# Side-chain requirements at a nanobody interface with a DnaA N-terminal domain-containing protein

The target is a DnaA N-terminal domain-containing protein from an unclassified member of the candidate division Zixibacteria, and the sequence may represent just one domain. The binder is a nanobody (VHH) of 115 residues.

Target sequence: MVKEGGNAFEQLPTGFEDQEEWQVEVYANLKRVSDWIAESIPGPKGERLLQVELDRKLDEYKEKSFGWMVKQAQKAQLNEVLCGQPDQKGQDMILSSTYLVSREQREDFRTVVRLLAKEYRSKGLVFECTGPRVPNDSVW

Starting nanobody sequence: EVQLVESGGGLVQTGDSLRLSCAASGSLGDFPFMAWFRQAPGKQRELVARVGVGTSTYYADFAKVRFTISRDTAKQTVYLQMSSLRPEDTAVYYCAVIRISGDYWGQGTQVTVSS

Modelled complex:
């Protein structure tokens, strides 16, 4: 018999006893993203081309990040990201997402988030990962 | 530099089993999973199965019952046990190490299932 910390305070069983919610928010420091892109596109390309490339790269980063995280989950939801959300240093939230993750997937999910954060740090992204939480079955 | 070498393919009959192996040489670095893909003639390459850094696995719907992926971390080897093979399973099977920074792919091994 194995005692776990949760058994004494037993969270009420739901249909999700082997599953957990994780939330990931991704923020872009637009100056750093722009600086990275400018280093990749030397020459007199003009400010309007840089803005188009910025938008394209942010969409790419968002799609790739979400794609990697969803592969490590049973289900995922994209949350609404509202324009003008405040952050600490003018960073913009570009992705808000919630994942239903089995306990067997937990370490792989967390590893992917850490590796994404590492890969994209120099490109101007910051990842904030919150969890685990008990799943709300009215949402899933 | 990493090289992936697949083995175990061949010509078999409907209903047979095969076990594919893929051994990685060199340092794999940080990677989230190893996987098997396949590409049938005239079709796009598709995921068959993947195994994560830990023990979690994922299977495409067509593989879920009949195929089993496993890995031997000490040997840096991933296996695909295929059972109850059908002519539809005829394809080149590719081993992959899938990483956020970029993937490594094997040369592929042919599996041909005759009726």
């Amino acid at each position: 018999m194995v005692k776990e910390g949760g058994n004494a305070f037993e969270q009420l069983p739901t249909g999700f006893e082997d599953q957990e919610e994780w939330q990931v928010e991704v923020y872009a420091n637009l100056k750093r993203v722009s600086d990275w892109i400018a280093e990749s596109i030397p020459g007199p390309k003009g400010e309007r081309l840089l803005q188009v490339e910025l938008d394209r790269k942010l969409d790419e980063y968002k799609e790739k990040s979400f794609g990697w995280m969803v592969k490590q989950a049973q289900k995922a939801q994209l949350n609404e990201v509202l324009c003008g959300q405040p952050d600490q240093k003018g960073q913009d939230m570009i992705l808000s997402s919630t994942y239903l993750v089995s306990r067997e997937q937990r370490e792989d999910f967390r590893t992917v988030v850490r590796l994404l954060a590492k890969e994209y740090r120099s490109k101007g992204l910051v990842f904030e990962c919150t969890g685990p939480r008990v799943p709300n079955d009215s949402v899933w | 530099e990493v090289q992936l070498v697949e083995s175990g393919g061949g010509l078999v009959q409907t209903g047979d089993s095969l076990r594919l192996s893929c051994a990685a040489s060199g340092s794999l670095g940080d990677f989230p999973f190893m996987a098997w893909f396949r590409q049938a003639p005239g079709k796009q390459r598709e995921l068959v199965a993947r195994v994560g850094v830990g023990t979690s696995t994922y299977y495409a719907d067509f593989a879920k019952v009949r195929f089993t992926i496993s890995r031997d971390t000490a040997k840096q080897t991933v296996y695909l046990q295929m059972s109850s093979l059908r002519p539809e399973d005829t394809a080149v099977y590719y081993c992959a190490v899938i990483r956020i920074s970029g993937d490594y792919w094997g040369q592929g091994t042919q599996v041909t299932v005759s009726s």

The site lies on a helical surface of the target, where the nonpolar W68, V112, L115 and L116 sit alongside the acidic D108 and E119. In the starting model, the nanobody's CDR1 and CDR3 loops cover the nonpolar part, while CDR2 hydrogen-bonds to D108 and contacts K71 and Q105. Residues are numbered sequentially along each chain, without an antibody numbering scheme.

All structures and changes in binding described here are computational predictions, and none has been checked by measurement. Each variant carries one nanobody mutation and is compared with the parent sequence, meaning the best design up to that point.

## 1. D30Y

The mutation D30Y places a large aromatic side chain in CDR1, where the aspartate rests against the target's L115. The variant ranks far lower than the parent sequence and has no reliably modelled binding mode. Although tyrosine can pack well against leucine, this position may depend on the small, negatively charged side chain that is lost.

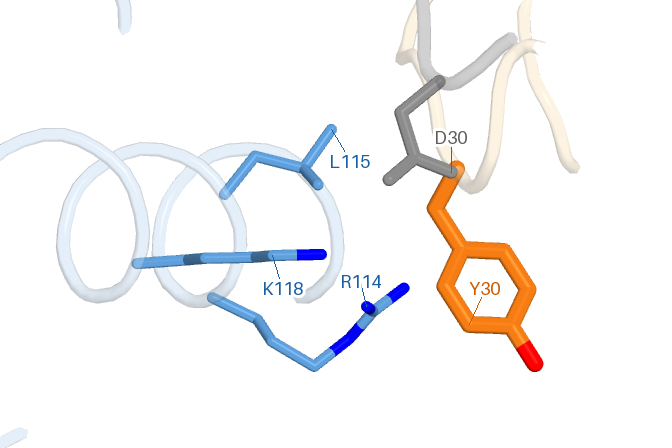
D30Y beside target residues R114, L115 and K118, with the old side chain in gray, the new one in orange and the target's residues in blue. These views use one predicted model apiece and draw its polar contacts as dashes; the text goes by what most predictions agree on, which may be fewer bonds.

## 2. P32R

P32 of CDR1 lies against the target's W68 and V112, and P32R replaces its compact ring with a long, positively charged chain. Predicted binding is weaker, and the complex cannot be modelled with confidence. Proline offers a nonpolar surface and restricts the backbone, so arginine plausibly both loosens the loop and brings charge into a hydrophobic contact.

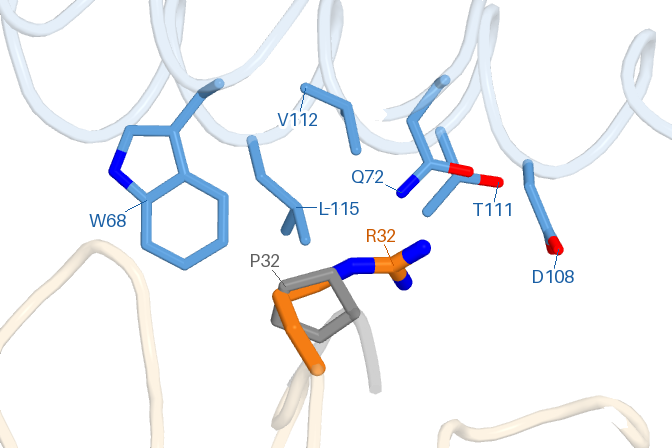
P32R with target residues W68, Q72, D108, T111, V112 and L115.

## 3. G54A

In CDR2, G54 forms a backbone hydrogen bond to the target's D108, and G54A adds a methyl group at this position. The modelled interface improves, and the variant becomes the parent sequence.

A54 packs against the target's E107, and the backbone bond to D108 is no longer seen. The gain may come from this added packing or from alanine's narrower range of backbone conformations. In the new parent sequence, the nanobody's D30 also forms a salt bridge with the target's K118.

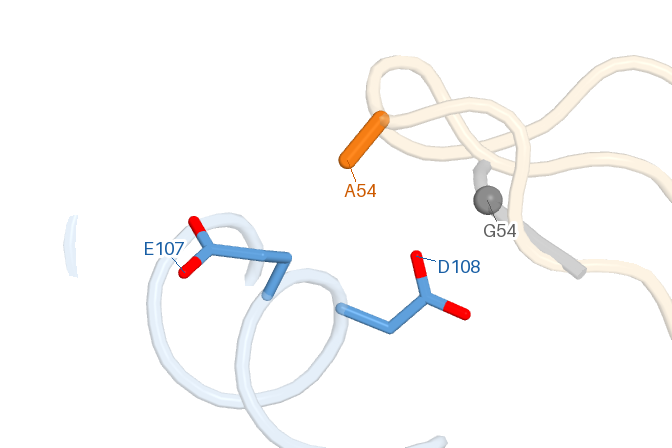
G54A with target residues E107 and D108.

## 4. D30L

D30L substitutes a nonpolar residue of similar size for the aspartate, which now both contacts the target's L115 and pairs with its K118. This variant underperforms in silico by a wide margin, and its placement on the target is uncertain. Leucine could suit L115 but cannot form a salt bridge, which suggests that charge matters more here than added hydrophobic surface.

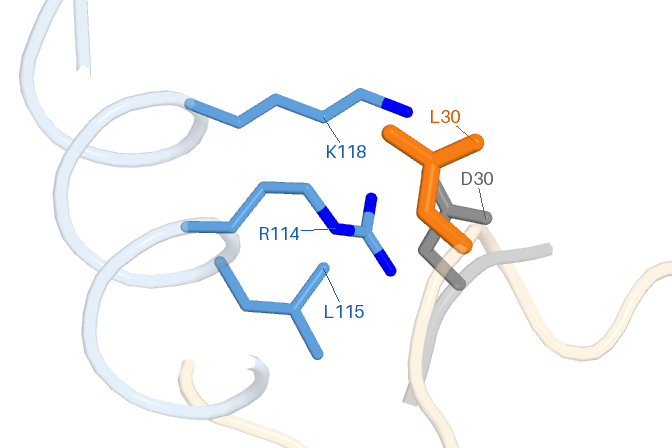
D30L, overlaid on the parent sequence's pose, with target residues R114, L115 and K118.

## 5. F31D

The neighbouring CDR1 residue, F31, only grazes the target's L115. F31D exchanges its aromatic ring for a carboxylate. The variant ranks much worse and yields no dependable model of the complex. So marginal a contact does not explain so large a loss. One possibility is that the phenylalanine supports the loop that presents D30 and P32 to the target.

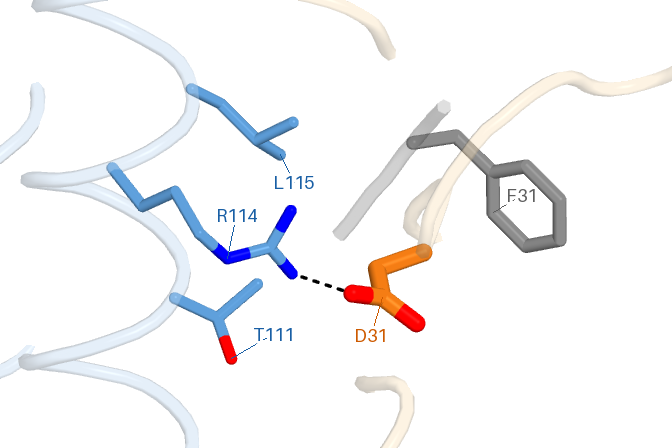
F31D with target residues T111, R114 and L115.

## 6. I100S

I100 of CDR3 packs against the target's W68, L115, L116 and E119, and I100S shortens it to a small polar residue. Predicted binding is far weaker, with no well-defined bound arrangement. The isoleucine bridges the tryptophan and the two leucines, and serine probably lacks both the volume and the nonpolar character to do the same.

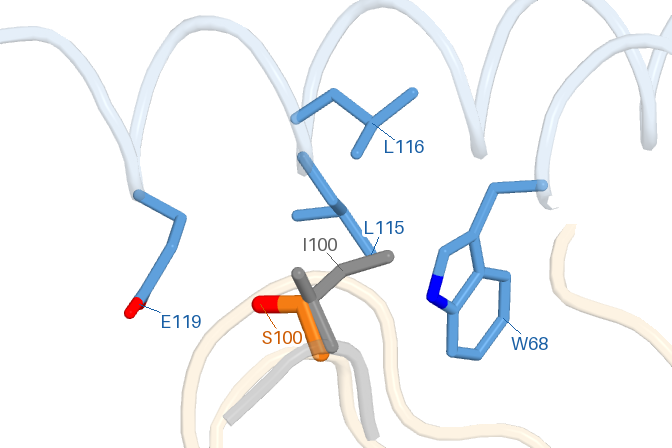
I100S, overlaid on the parent sequence's pose, with target residues W68, L115, L116 and E119.

## 7. D30Y

D30Y is now made in the background containing A54, where the aspartate touches the target's L115 and forms the salt bridge with K118. The variant ranks far below the parent sequence, again without a trustworthy binding mode. Tyrosine is thus disfavored in both backgrounds, consistent with a need for the carboxylate that a neutral hydroxyl cannot meet.

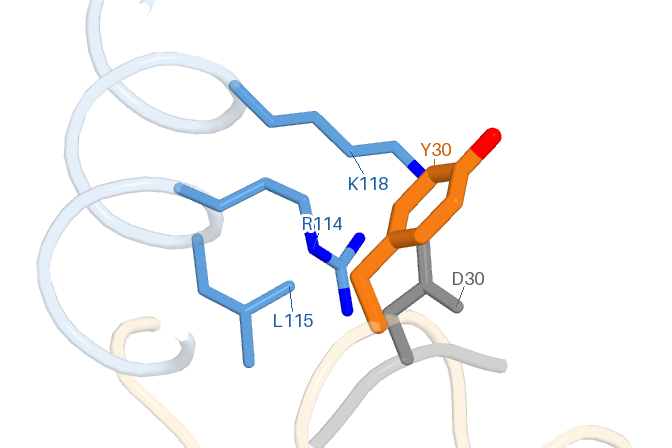
D30Y, overlaid on the parent sequence's pose, with target residues R114, L115 and K118.

## 8. R50D

R50 of CDR2 contacts the target's K71 in the starting model but only brushes Q72 in the current parent sequence. R50D shortens the side chain and reverses its charge. The modelled interface deteriorates sharply, and no convincing complex emerges.

The light contact with Q72 does not account for this. The added negative charge may be unfavorable for a loop that faces the target's E107 and D108, or the arginine may have a structural role within the nanobody.

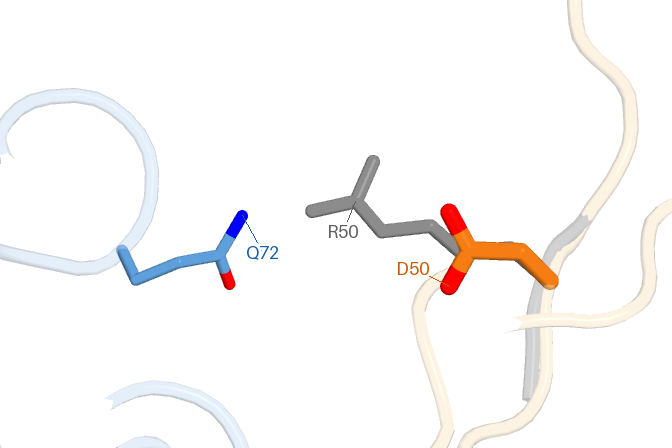
R50D, overlaid on the parent sequence's pose, with target residue Q72.

## 9. I100T

I100T keeps the branching of isoleucine but introduces a hydroxyl into the contact with the target's W68, L115, L116 and E119. The variant ranks much lower, and its binding mode is unresolved. Together with the serine result, this suggests that branching alone is insufficient and that the patch requires a larger, fully nonpolar side chain.

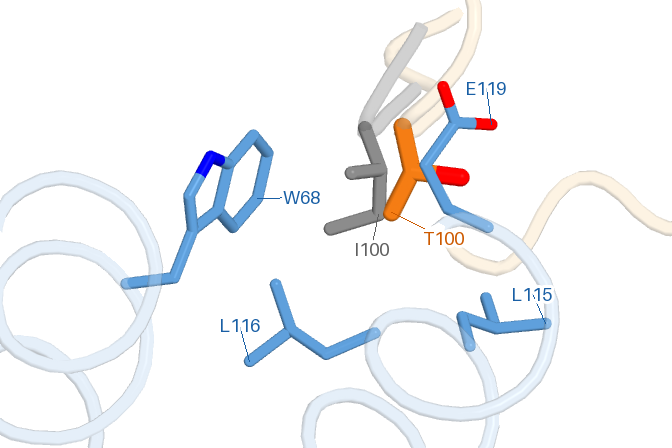
I100T, overlaid on the parent sequence's pose, with target residues W68, L115, L116 and E119.

## 10. T57L

T57 of CDR2 has no persistent contact with the target, and T57L makes it larger and more hydrophobic. The variant outperforms the parent sequence in silico, so L57 is carried forward together with A54. The leucine makes no persistent contact either, leaving the gain unexplained by the interface. An indirect effect on the conformation of CDR2 is possible.

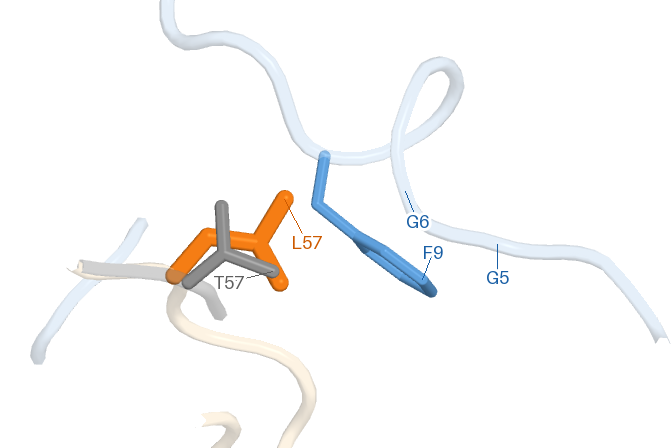
T57L, with the previous nanobody overlaid on the new pose and target residues G5, G6 and F9 drawn.

## 11. T55G

T55G removes the side chain from another CDR2 threonine that does not consistently touch the target. Predicted binding is stronger, and the parent sequence becomes G54A/T55G/T57L.

G55 likewise lacks a stable contact, so any explanation is tentative. Glycine permits backbone angles that are unfavorable for threonine, and it may ease the turn between A54 and S56, the nanobody residues that meet the target's E107 and D108.

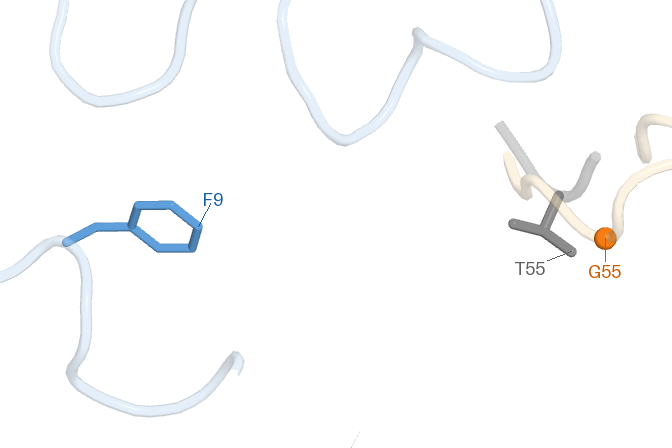
T55G with target residue F9.

## 12. I100R

I100R introduces a long, basic side chain where isoleucine contacts the target's W68, L115, L116 and E119. The variant ranks far worse and cannot be placed on the target with confidence. Arginine could in principle pair with E119, but any such benefit appears to be outweighed by lost hydrophobic packing. The shared feature of serine, threonine and arginine here is a polar group brought to a largely nonpolar patch.

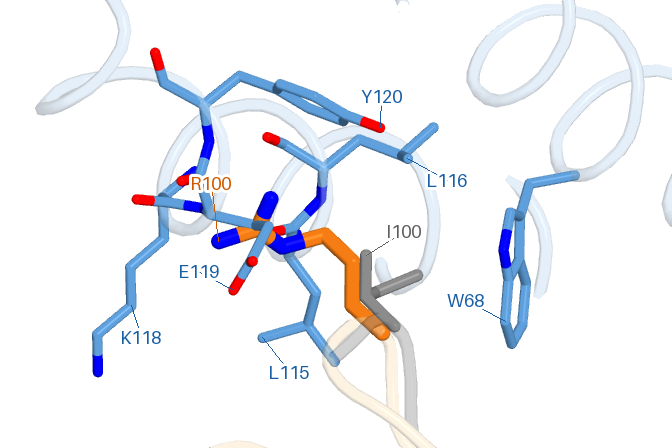
I100R, overlaid on the parent sequence's pose, with target residues W68, L115, L116, K118, E119 and Y120.

## 13. S56G

S56 of CDR2 hydrogen-bonds to the target's D108, and S56G removes its side chain. The ranking is essentially unchanged, so the parent sequence keeps the serine.

G56 bonds to D108 through its backbone. Elsewhere, the nanobody's R50 and Y58 gain hydrogen bonds to the target's Q72, and A54 gains packing against D108. These contacts may offset the missing hydroxyl, but they bring no net advantage, which shows that a longer set of contacts need not mean stronger predicted binding.

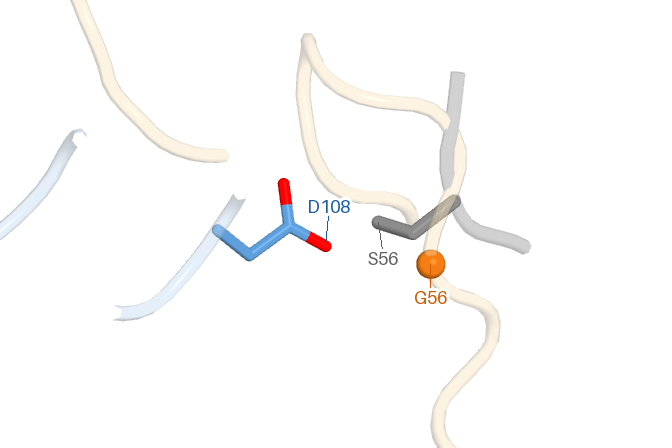
S56G with target residue D108.

## 14. I98V

I98 of CDR3 rests on the target's W68, and I98V trims it by one carbon. The variant ranks lower and is not retained. V98 still packs against W68, so the likely cost is a less complete fit to the broad indole ring. Even a conservative mutation that preserves a contact can weaken predicted binding.

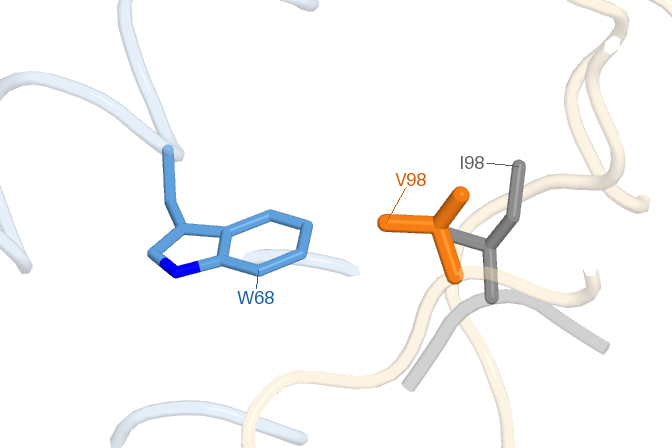
I98V with target residue W68.

## 15. F33Y

F33 of CDR1, which touches W68 in the starting model, now packs against the target's Q72, D108 and V112. F33Y adds a hydroxyl to its ring. The modelled interface deteriorates, and the phenylalanine stays.

Y33 packs against W68 and Q72 and hydrogen-bonds to Q72, but the contacts with D108 and V112 are lost. The nanobody's A54 meanwhile gains packing against D108. The hydroxyl seems to draw the ring away from V112, and the new interactions apparently do not repay that displacement.

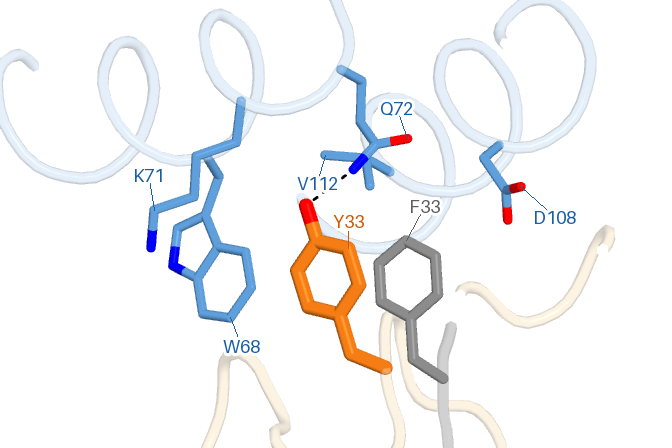
F33Y with target residues W68, K71, Q72, D108 and V112.

## 16. D30R

D30R reverses the charge of the residue that contacts the target's L115 and forms the salt bridge with K118. Predicted binding is much weaker, and no reliable complex is obtained. Arginine would probably repel K118. Tyrosine, leucine and arginine differ widely but all remove the carboxylate, making its loss the simplest common explanation.

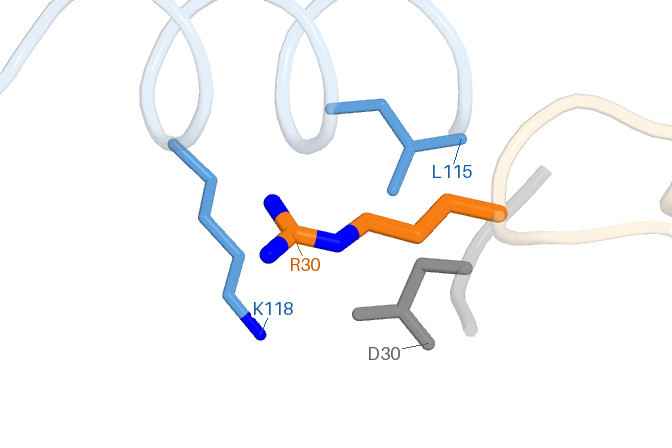
D30R with target residues L115 and K118.

## The final design and the preferences of the target

The best design overall is G54A/T55G/T57L, which ranks far higher than the starting nanobody. Its interface is predicted with moderate confidence.

Final nanobody sequence: EVQLVESGGGLVQTGDSLRLSCAASGSLGDFPFMAWFRQAPGKQRELVARVGVAGSLYYADFAKVRFTISRDTAKQTVYLQMSSLRPEDTAVYYCAVIRISGDYWGQGTQVTVSS

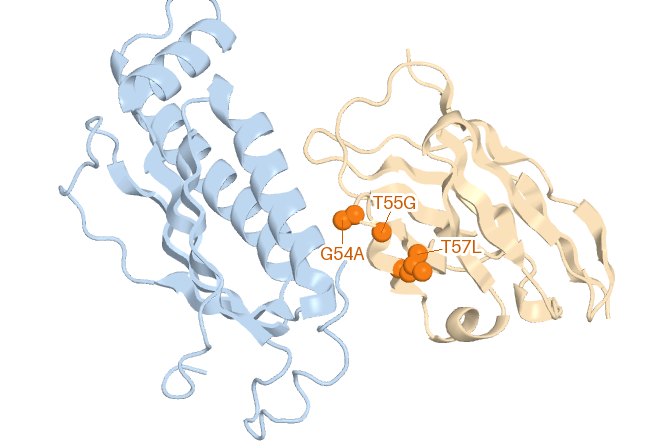
The whole final complex, with the target in pale blue, the nanobody in pale orange and the side chains that differ from the start as orange spheres.

The predictions favor a binder that covers the target's W68, V112, L115 and L116 with well-fitted nonpolar side chains. In this nanobody, I100 spans W68, L115 and L116 and reaches E119, while P32 lies against W68, V112 and L115. Isoleucine is preferred to valine at position 98, against W68, and phenylalanine to tyrosine at position 33, against Q72, D108 and V112.

Around this core, the models favor an aspartate at binder position 30 to pair with the target's K118, an alanine at 54 against E107, and a hydrogen bond from 56 to D108, which either serine or a glycine backbone can supply. Glycine at 55 and leucine at 57 are also favored, perhaps through their effect on the CDR2 loop.

The predictions argue against removing the negative charge at binder position 30, placing arginine at 32, or putting polar or charged residues at 100. They also disfavor aspartate in place of F31 or R50, two binder residues that appear to matter much more than their light contacts with the target would suggest.